Q: The target is a TPR repeat protein from Nonlabens tegetincola: MHAQSLMRKGIYYDVISKTDSALQLYNQVLKIASVNKDTVSLAGAYNNIGLVKWNRTELEAAMQDFIQSSTLFKQLGNTYGLASAQNNIGLILYDLGRYDEALEYHKSSLKSRIERQDSYGIGASYSNIATAFSKLNQR
The starting binder is a nanobody, numbered sequentially: DVQLQESGGGLVQAGGSLRLSCAASGSITLFRLVGWWRQAPGKEREFVARIDAGGFIYLADSVKGRFTISIDSAENTLALQMNRLKPEDTAVYYCFARRGGDYWGQGTQVTVSS

Computed backbone of the complex, before any changes:
Amino acid sequence: MHAQSLMRKGIYYDVISKTDSALQLYNQVLKIASVNKDTVSLAGAYNNIGLVKWNRTELEAAMQDFIQSSTLFKQLGNTYGLASAQNNIGLILYDLGRYDEALEYHKSSLKSRIERQDSYGIGASYSNIATAFSKLNQR
Amino acid sequence: DVQLQESGGGLVQAGGSLRLSCAASGSITLFRLVGWWRQAPGKEREFVARIDAGGFIYLADSVKGRFTISIDSAENTLALQMNRLKPEDTAVYYCFARRGGDYWGQGTQVTVSS
Repeated sequence: MHAQSLMRKGIYYDVISKTDSALQLYNQVLKIASVNKDTVSLAGAYNNIGLVKWNRTELEAAMQDFIQSSTLFKQLGNTYGLASAQNNIGLILYDLGRYDEALEYHKSSLKSRIERQDSYGIGASYSNIATAFSKLNQR
Repeated sequence: DVQLQESGGGLVQAGGSLRLSCAASGSITLFRLVGWWRQAPGKEREFVARIDAGGFIYLADSVKGRFTISIDSAENTLALQMNRLKPEDTAVYYCFARRGGDYWGQGTQVTVSS
């Protein structure tokens, strides 16, 4: 069974609002990738599961999946995926009103984006940092 | 409440290139997901490319190496650069965005002639 094929089917089901089917496919990816020690597919699956839970407003559960994804991206040396996961964690923490923690995750994402010279990502990180600071100053 | 408008479609010969753009009524960086889907006549709509809020990109295998998805913050647009086009790429291309709810553009026709 090819993990990336299952992943793409999960993405399809998520977009057509069959999110239970998407999660079932992503969980199959987790199982296959874990047995095969396929860290790339594991990181991607946790990221996609997190996105489904985020859209369902399961914020704490989504954040845990993004944290797991970020750990795996860091293990891979994939600073692109790491910056992405950290940005999503920061956005969820912001939605939860945890602005100090959101700020720390956005700063970590910015660091990776600067190292990659990701001009778009750098701008987005500065905007997210500014927004979190604004909330902290409104205390 | 969100409006998406595609542009850049048209007729092109095989091997050619097109660049699609999708303008959003709100800031495109606030969406959790943005992407492109396509539908050929008589077929189901299929995934082409996606960027999530964190910037992570997924491409369909059929377009990997030929298509590039990107966000232009200054223009507030999602773009799809399509290179080395094939007749099989002929479809209506739809911009997709998710921000709690799902939003679709009306589509732009891409026709690749042999």
Where do they meet?

A: On a mostly helical surface. The binder's CDR2 lies against the target's L51, F73, Y80, S84 and N88, CDR1 meets W54, and CDR3 reaches D14 and N55. The framework covers the target's I11 and V15. Structures and outcomes here are all computed, with nothing measured in a lab.

Q: The first trial swaps I57R in CDR2, with no steady contact, and G100E in CDR3, which grazes the target's N55. What does that do to binding?

A: It is predicted to impair it. Neither new side chain finds a steady partner, and the binder's R50 and D52 lose hydrogen bonds to the target's N48 and N47.

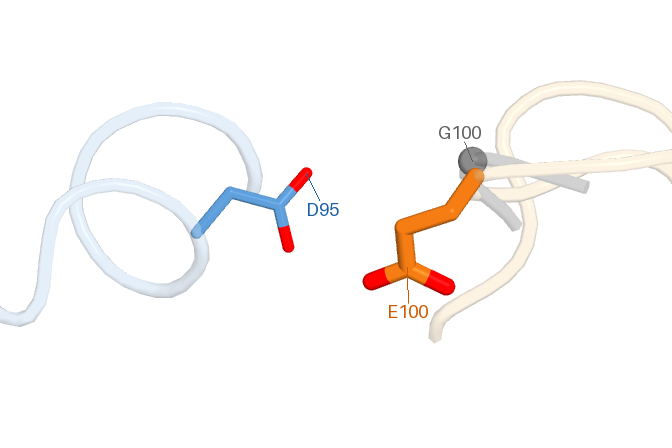
G100E near D95, old binder overlaid on the new pose, with old side chains gray, new ones orange and target residues blue. The close-ups each come from a single predicted structure, whose polar contacts are dashed; a bond that most other predictions lack is treated as absent in the text.

Q: Next, L33T and G54I. L33 in CDR1 rests on the target's L51; the backbone of G54 in CDR2 hydrogen-bonds to its S84, N88 and R113. Does the variant match, exceed or trail the incumbent, the best design so far?

A: It trails far behind in predicted binding, with no reliable placement. Isoleucine may crowd a spot where glycine lets the backbone approach closely.

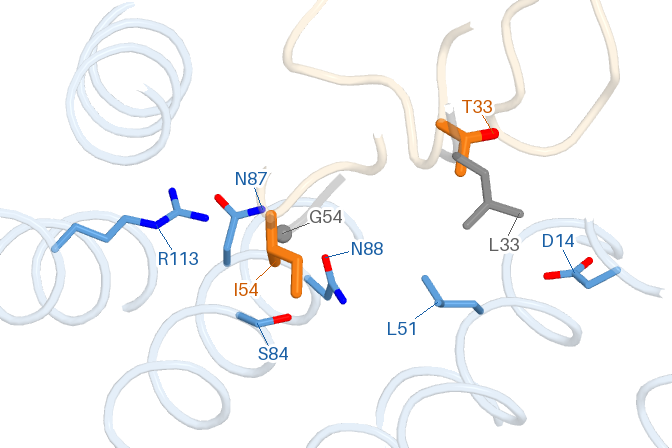
G54I and L33T, with the target's L51, S84, N88 and R113.

Q: The binder's D52 hydrogen-bonds to the target's N47 and touches L51; its R98 forms a salt bridge with the target's D14 and touches N55. Would D52N with R98I tighten or loosen the grip?

A: Loosen it greatly, the prediction says, leaving the pose uncertain. Isoleucine cannot make polar contacts with its side chain, which may contribute.

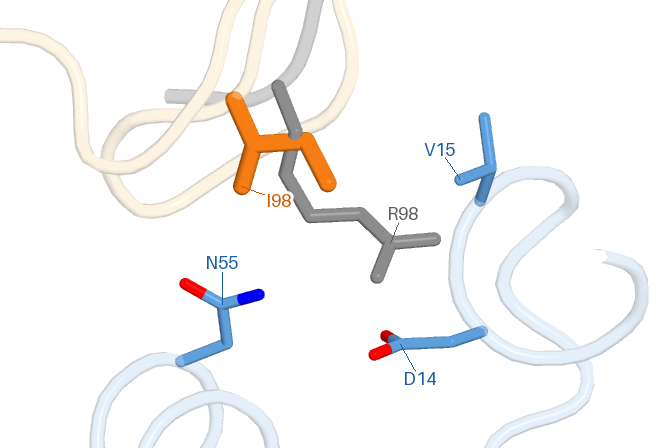
R98I, with the target's D14, V15 and N55.

Q: A53 in CDR2 sits on the target's W54, its backbone bonded to N87, and F96 in CDR3 covers the target's V15. Which way do A53N and F96I shift affinity?

A: Downward in the prediction, with no dependable pose. Either swap could disturb a nonpolar contact.

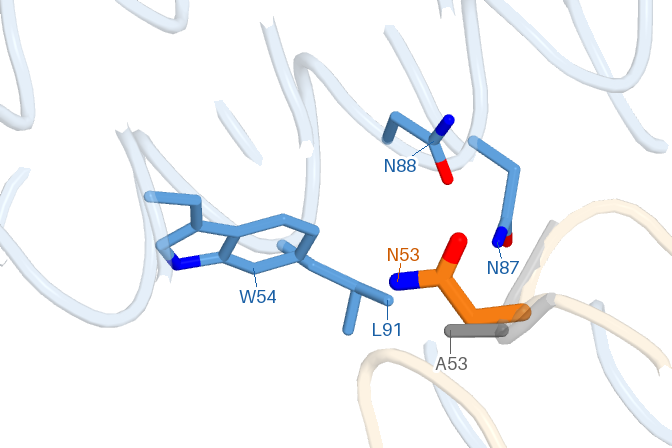
A53N, with the target's W54, N87, N88 and L91.

Q: Would G54K with F56W leave binding unaffected? G54 makes those backbone bonds, and F56, also in CDR2, lies against the target's F73 and Y80.

A: No, predicted binding drops sharply and the pose is unresolved. Both side chains grow, perhaps beyond the available room.

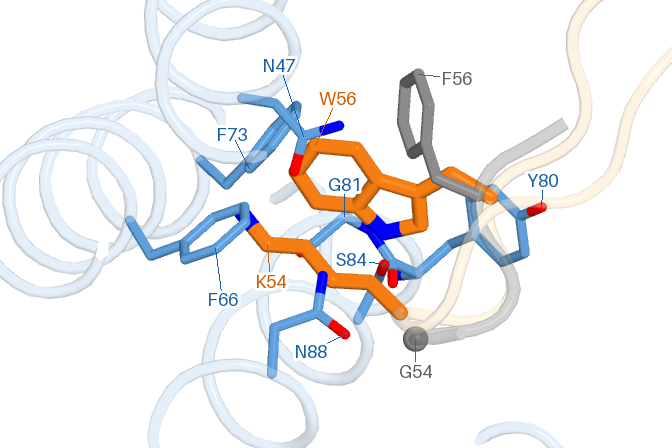
G54K and F56W overlaid on the earlier pose, near the target's F73, Y80, S84 and N88.

Q: At those same contacts, are G54Y and F56Y likely to strengthen binding?

A: No, they are expected to weaken it greatly, and no convincing complex emerges. F56Y adds only a hydroxyl, so the ring replacing glycine is the likelier culprit.

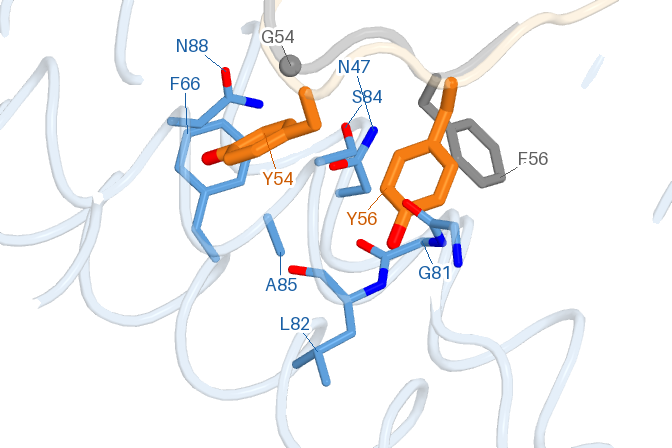
G54Y and F56Y overlaid on the earlier pose, near the target's Y80, S84 and N88.

Q: R32 in CDR1 leans on the target's W54 and bonds to its backbone, while D52 meets the target's N47 and L51. What do R32H and D52I do?

A: They enhance predicted binding, making this the new incumbent. H32 stays on the target's W54 and hydrogen-bonds to both W54 and N55. I52 gives up the N47 bond but keeps L51, a natural partner for a hydrophobic side chain. The binder's A53 shifts its backbone bond to the target's N88. Either swap could account for the gain.

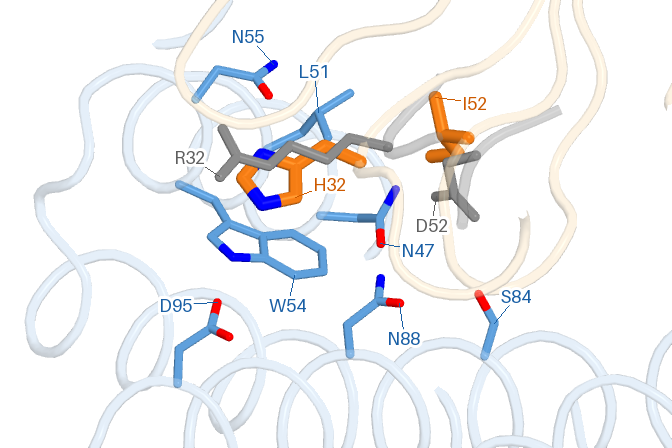
R32H and D52I, with the target's N47, L51, W54 and N55.

Q: Now G54N, at the backbone contact, and R99D in CDR3, where arginine pairs with the target's D95. How does this compare with the new incumbent?

A: It falls far short in predicted binding and has no trustworthy pose. Aspartate would face a like charge, and asparagine may crowd the glycine site.

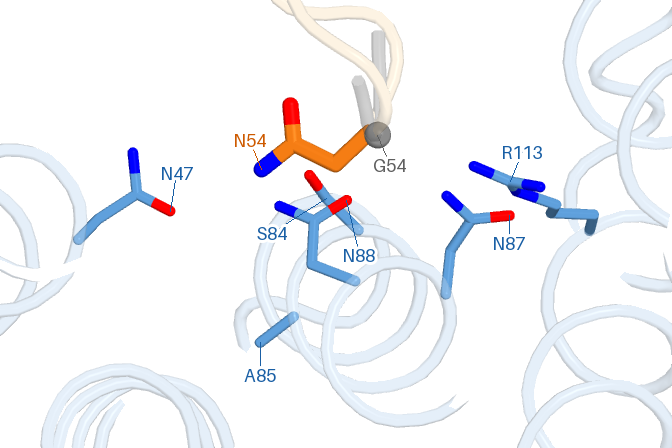
G54N overlaid on the earlier pose, near the target's S84, N88 and R113.

Q: In CDR2, A53 touches the target's W54 and N88, and Y58 covers its I11. Would A53Y with Y58R tighten or loosen the hold?

A: Loosen it severely, by prediction, with no clear docking. Tyrosine may be too large at 53, and arginine puts charge beside a hydrophobic residue.

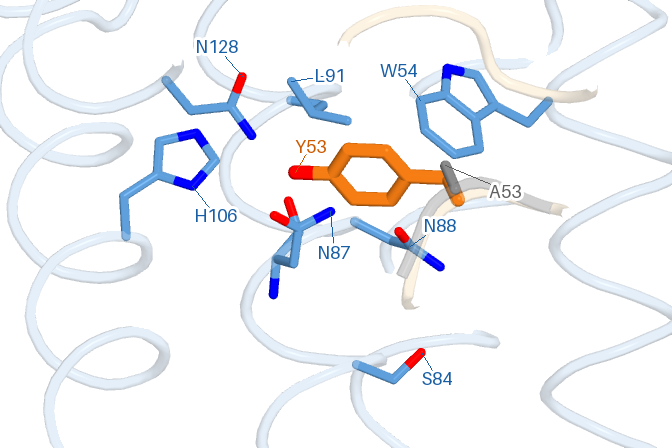
A53Y overlaid on the earlier pose, near the target's W54, N87 and N88.

Q: R50 in CDR2 brushes the target's I11 and V15; F56 now nestles among its N47, F73, Y80, G81 and S84. Where do R50Y and F56I send affinity?

A: Steeply downward in the model. Y50 rests on the target's V15, but I56 reaches only Y80, suggesting that isoleucine cannot fill the ring's pocket.

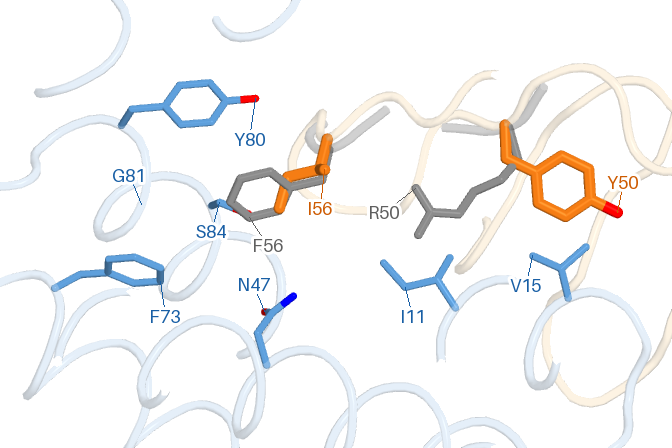
F56I and R50Y, with the target's V15, F73 and Y80.

Q: Is binding unaffected by F56V, in that pocket, together with D102N in CDR3, which just reaches the target's S17?

A: No, computed binding falls heavily and the placement becomes unreliable. Valine probably underfills the pocket too.

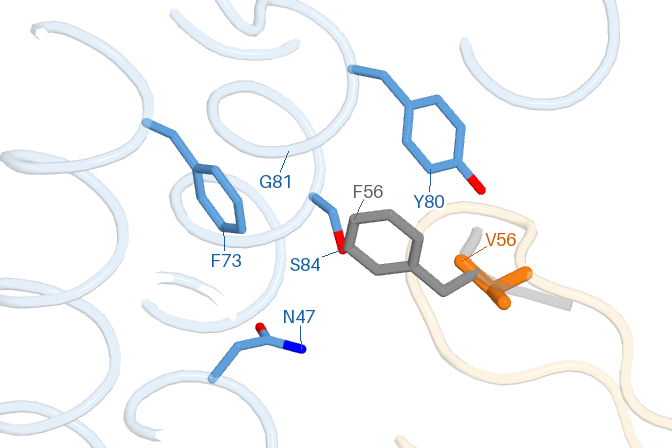
F56V, with the target's N47, F73, Y80 and S84.

Q: Are A53L and G54Y likely to strengthen binding? Alanine sits on the target's W54, and both old residues bond to its N88 through their backbones.

A: No, a large loss is predicted, without a credible pose. Added bulk may again hold the loop away from the helices.

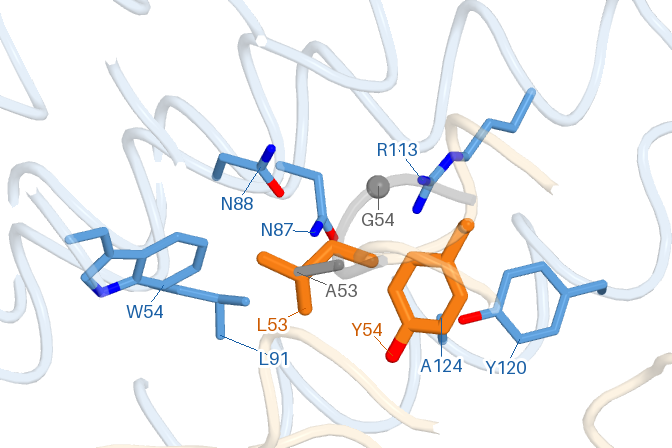
G54Y and A53L overlaid on the earlier pose, near the target's W54, N88 and R113.

Q: H32 bonds to the target's W54 and N55, while R98 contacts its D14, S17 and N55. What is the effect of H32R with R98S?

A: Predicted binding is about unchanged, and the incumbent stays. R32 still lies on the target's W54, and both new residues hydrogen-bond to N55. Arginine at 98 therefore seems dispensable in this setting.

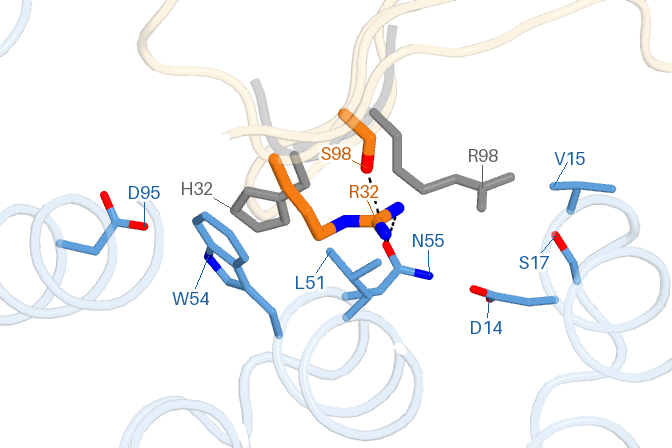
H32R and R98S, with the target's D14, W54 and N55.

Q: G54K alters the glycine against the target's S84 and N88, and R98Y the arginine by its D14 and N55. Does the pair match, beat or trail the incumbent?

A: It trails by a wide predicted margin, with the pose in doubt. Every variant lacking G54 has fared similarly, though each carries a second swap.

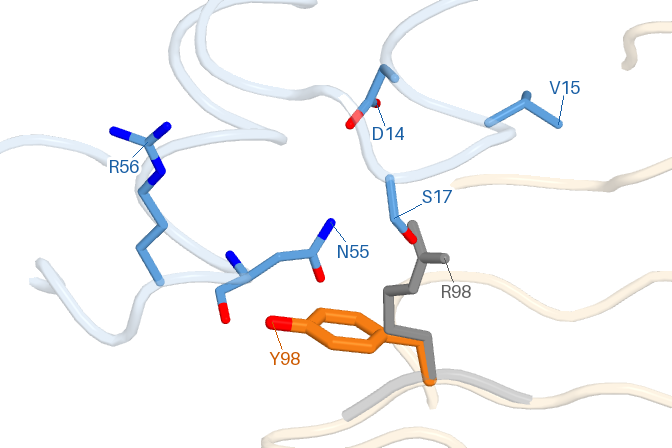
R98Y overlaid on the earlier pose, near the target's D14, S17 and N55.

Q: R50 skims the target's I11 and V15, and Y58 rests on I11. Do R50W and Y58G tighten or loosen the grip?

A: They loosen the modelled grip considerably. W50 touches the target's I11, while G58 has no lasting contact. Tryptophan apparently cannot make up for the missing tyrosine, or is itself a poor fit.

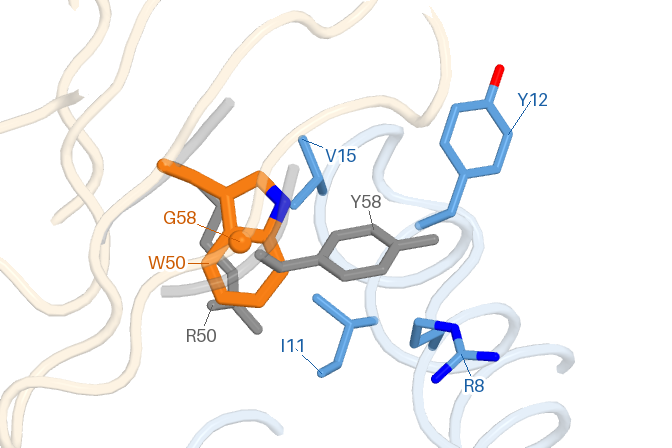
R50W and Y58G, with the target's I11, Y12 and V15.

Q: T29 in CDR1 touches the target's A124 and hydrogen-bonds to S127 and N128; R98 meets its D14, S17 and N55. Which way does affinity move with T29D and R98T?

A: Far down in the prediction, with no settled pose. Aspartate may be costly to bury where threonine fits, though R98T could also contribute.

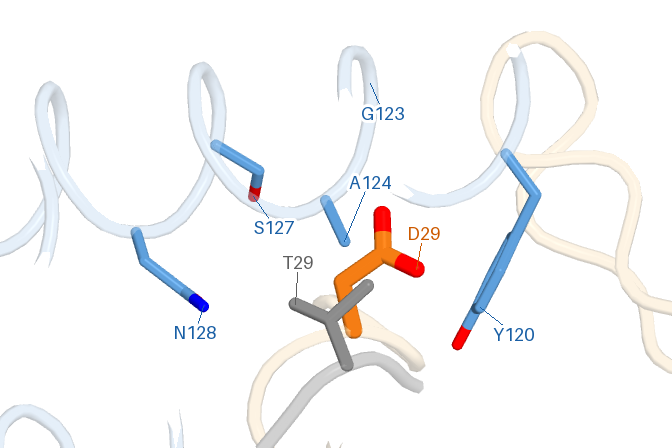
T29D, with the target's A124, S127 and N128.

Q: R98 has those same partners, and G100 has no steady one. Would R98K with G100Y leave binding as it is?

A: No, predicted binding rises greatly, and this becomes the incumbent. Y100 lies against the target's W54, T57, L59 and D95, hydrogen-bonding to W54 and D95. K98 keeps only N55, while the binder's R50 gains a salt bridge to the target's D14. Tyrosine's ring and hydroxyl plausibly suit this partly hydrophobic, partly acidic patch better than the earlier glutamate, but neither swap is tested alone.

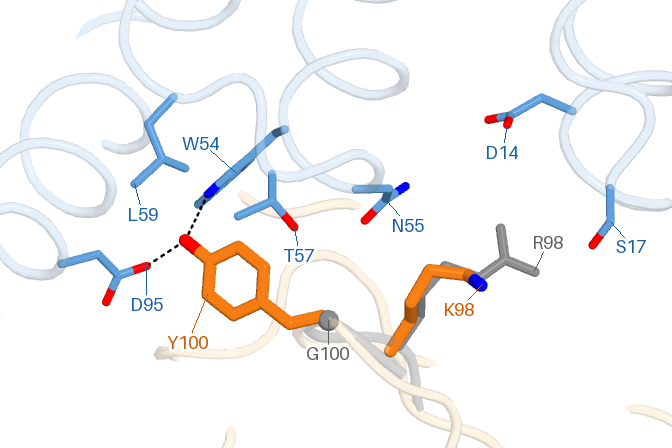
G100Y and R98K, with the target's W54, N55, T57, L59 and D95.

Q: L33 now grazes the target's N55, and I52 rests on its L51. Are L33S and I52D likely to strengthen binding?

A: No, the prediction is roughly neutral, so the incumbent stands. S33 makes no steady contact and D52 still touches the target's L51, suggesting that neither position needs a hydrophobic side chain here.

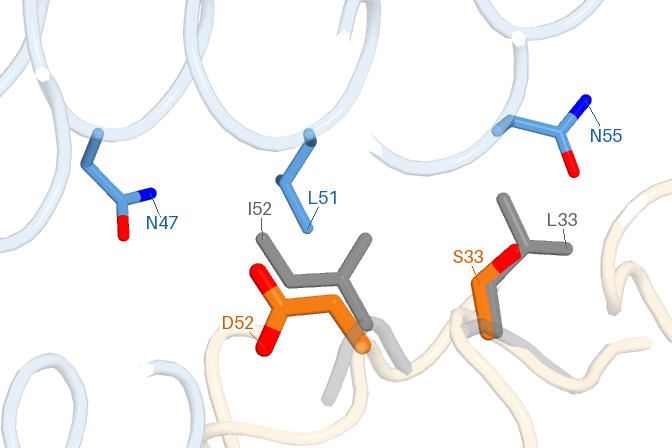
I52D and L33S, with the target's N47, L51 and N55.

Q: Which design is best overall?

A: The one carrying R32H, D52I, R98K and G100Y, with a confidently modelled interface and predicted binding far above the start: DVQLQESGGGLVQAGGSLRLSCAASGSITLFHLVGWWRQAPGKEREFVARIIAGGFIYLADSVKGRFTISIDSAENTLALQMNRLKPEDTAVYYCFAKRYGDYWGQGTQVTVSS

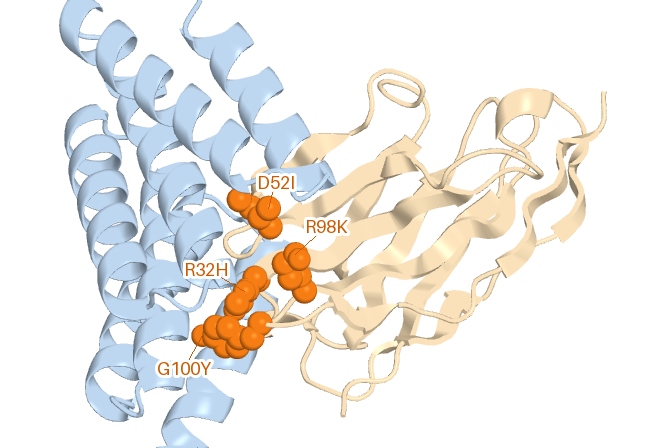
The final complex, target pale blue and binder pale orange, with changed side chains as orange spheres.

Q: What does this target want from a binder?

A: The predictions favor a compact CDR2 turn, with A53 and G54 bringing backbone against the target's S84 and N88, and phenylalanine at 56 filling the pocket by its F73 and Y80. They favor H32 and Y100 around the target's W54, and positive charges, R50 and R99, opposite its D14 and D95. The binder's Y58 covers the target's I11, and its small, polar T29 meets S127 and N128. Binder positions 33 and 52 look more forgiving, and 98 accepts arginine, lysine or serine.

Since the swaps come in pairs, each preference is an inference. The predictions argue against enlarging 53 or 54, putting small aliphatic residues at 56, removing the ring at 58, or placing acids at 29, 99 or 100.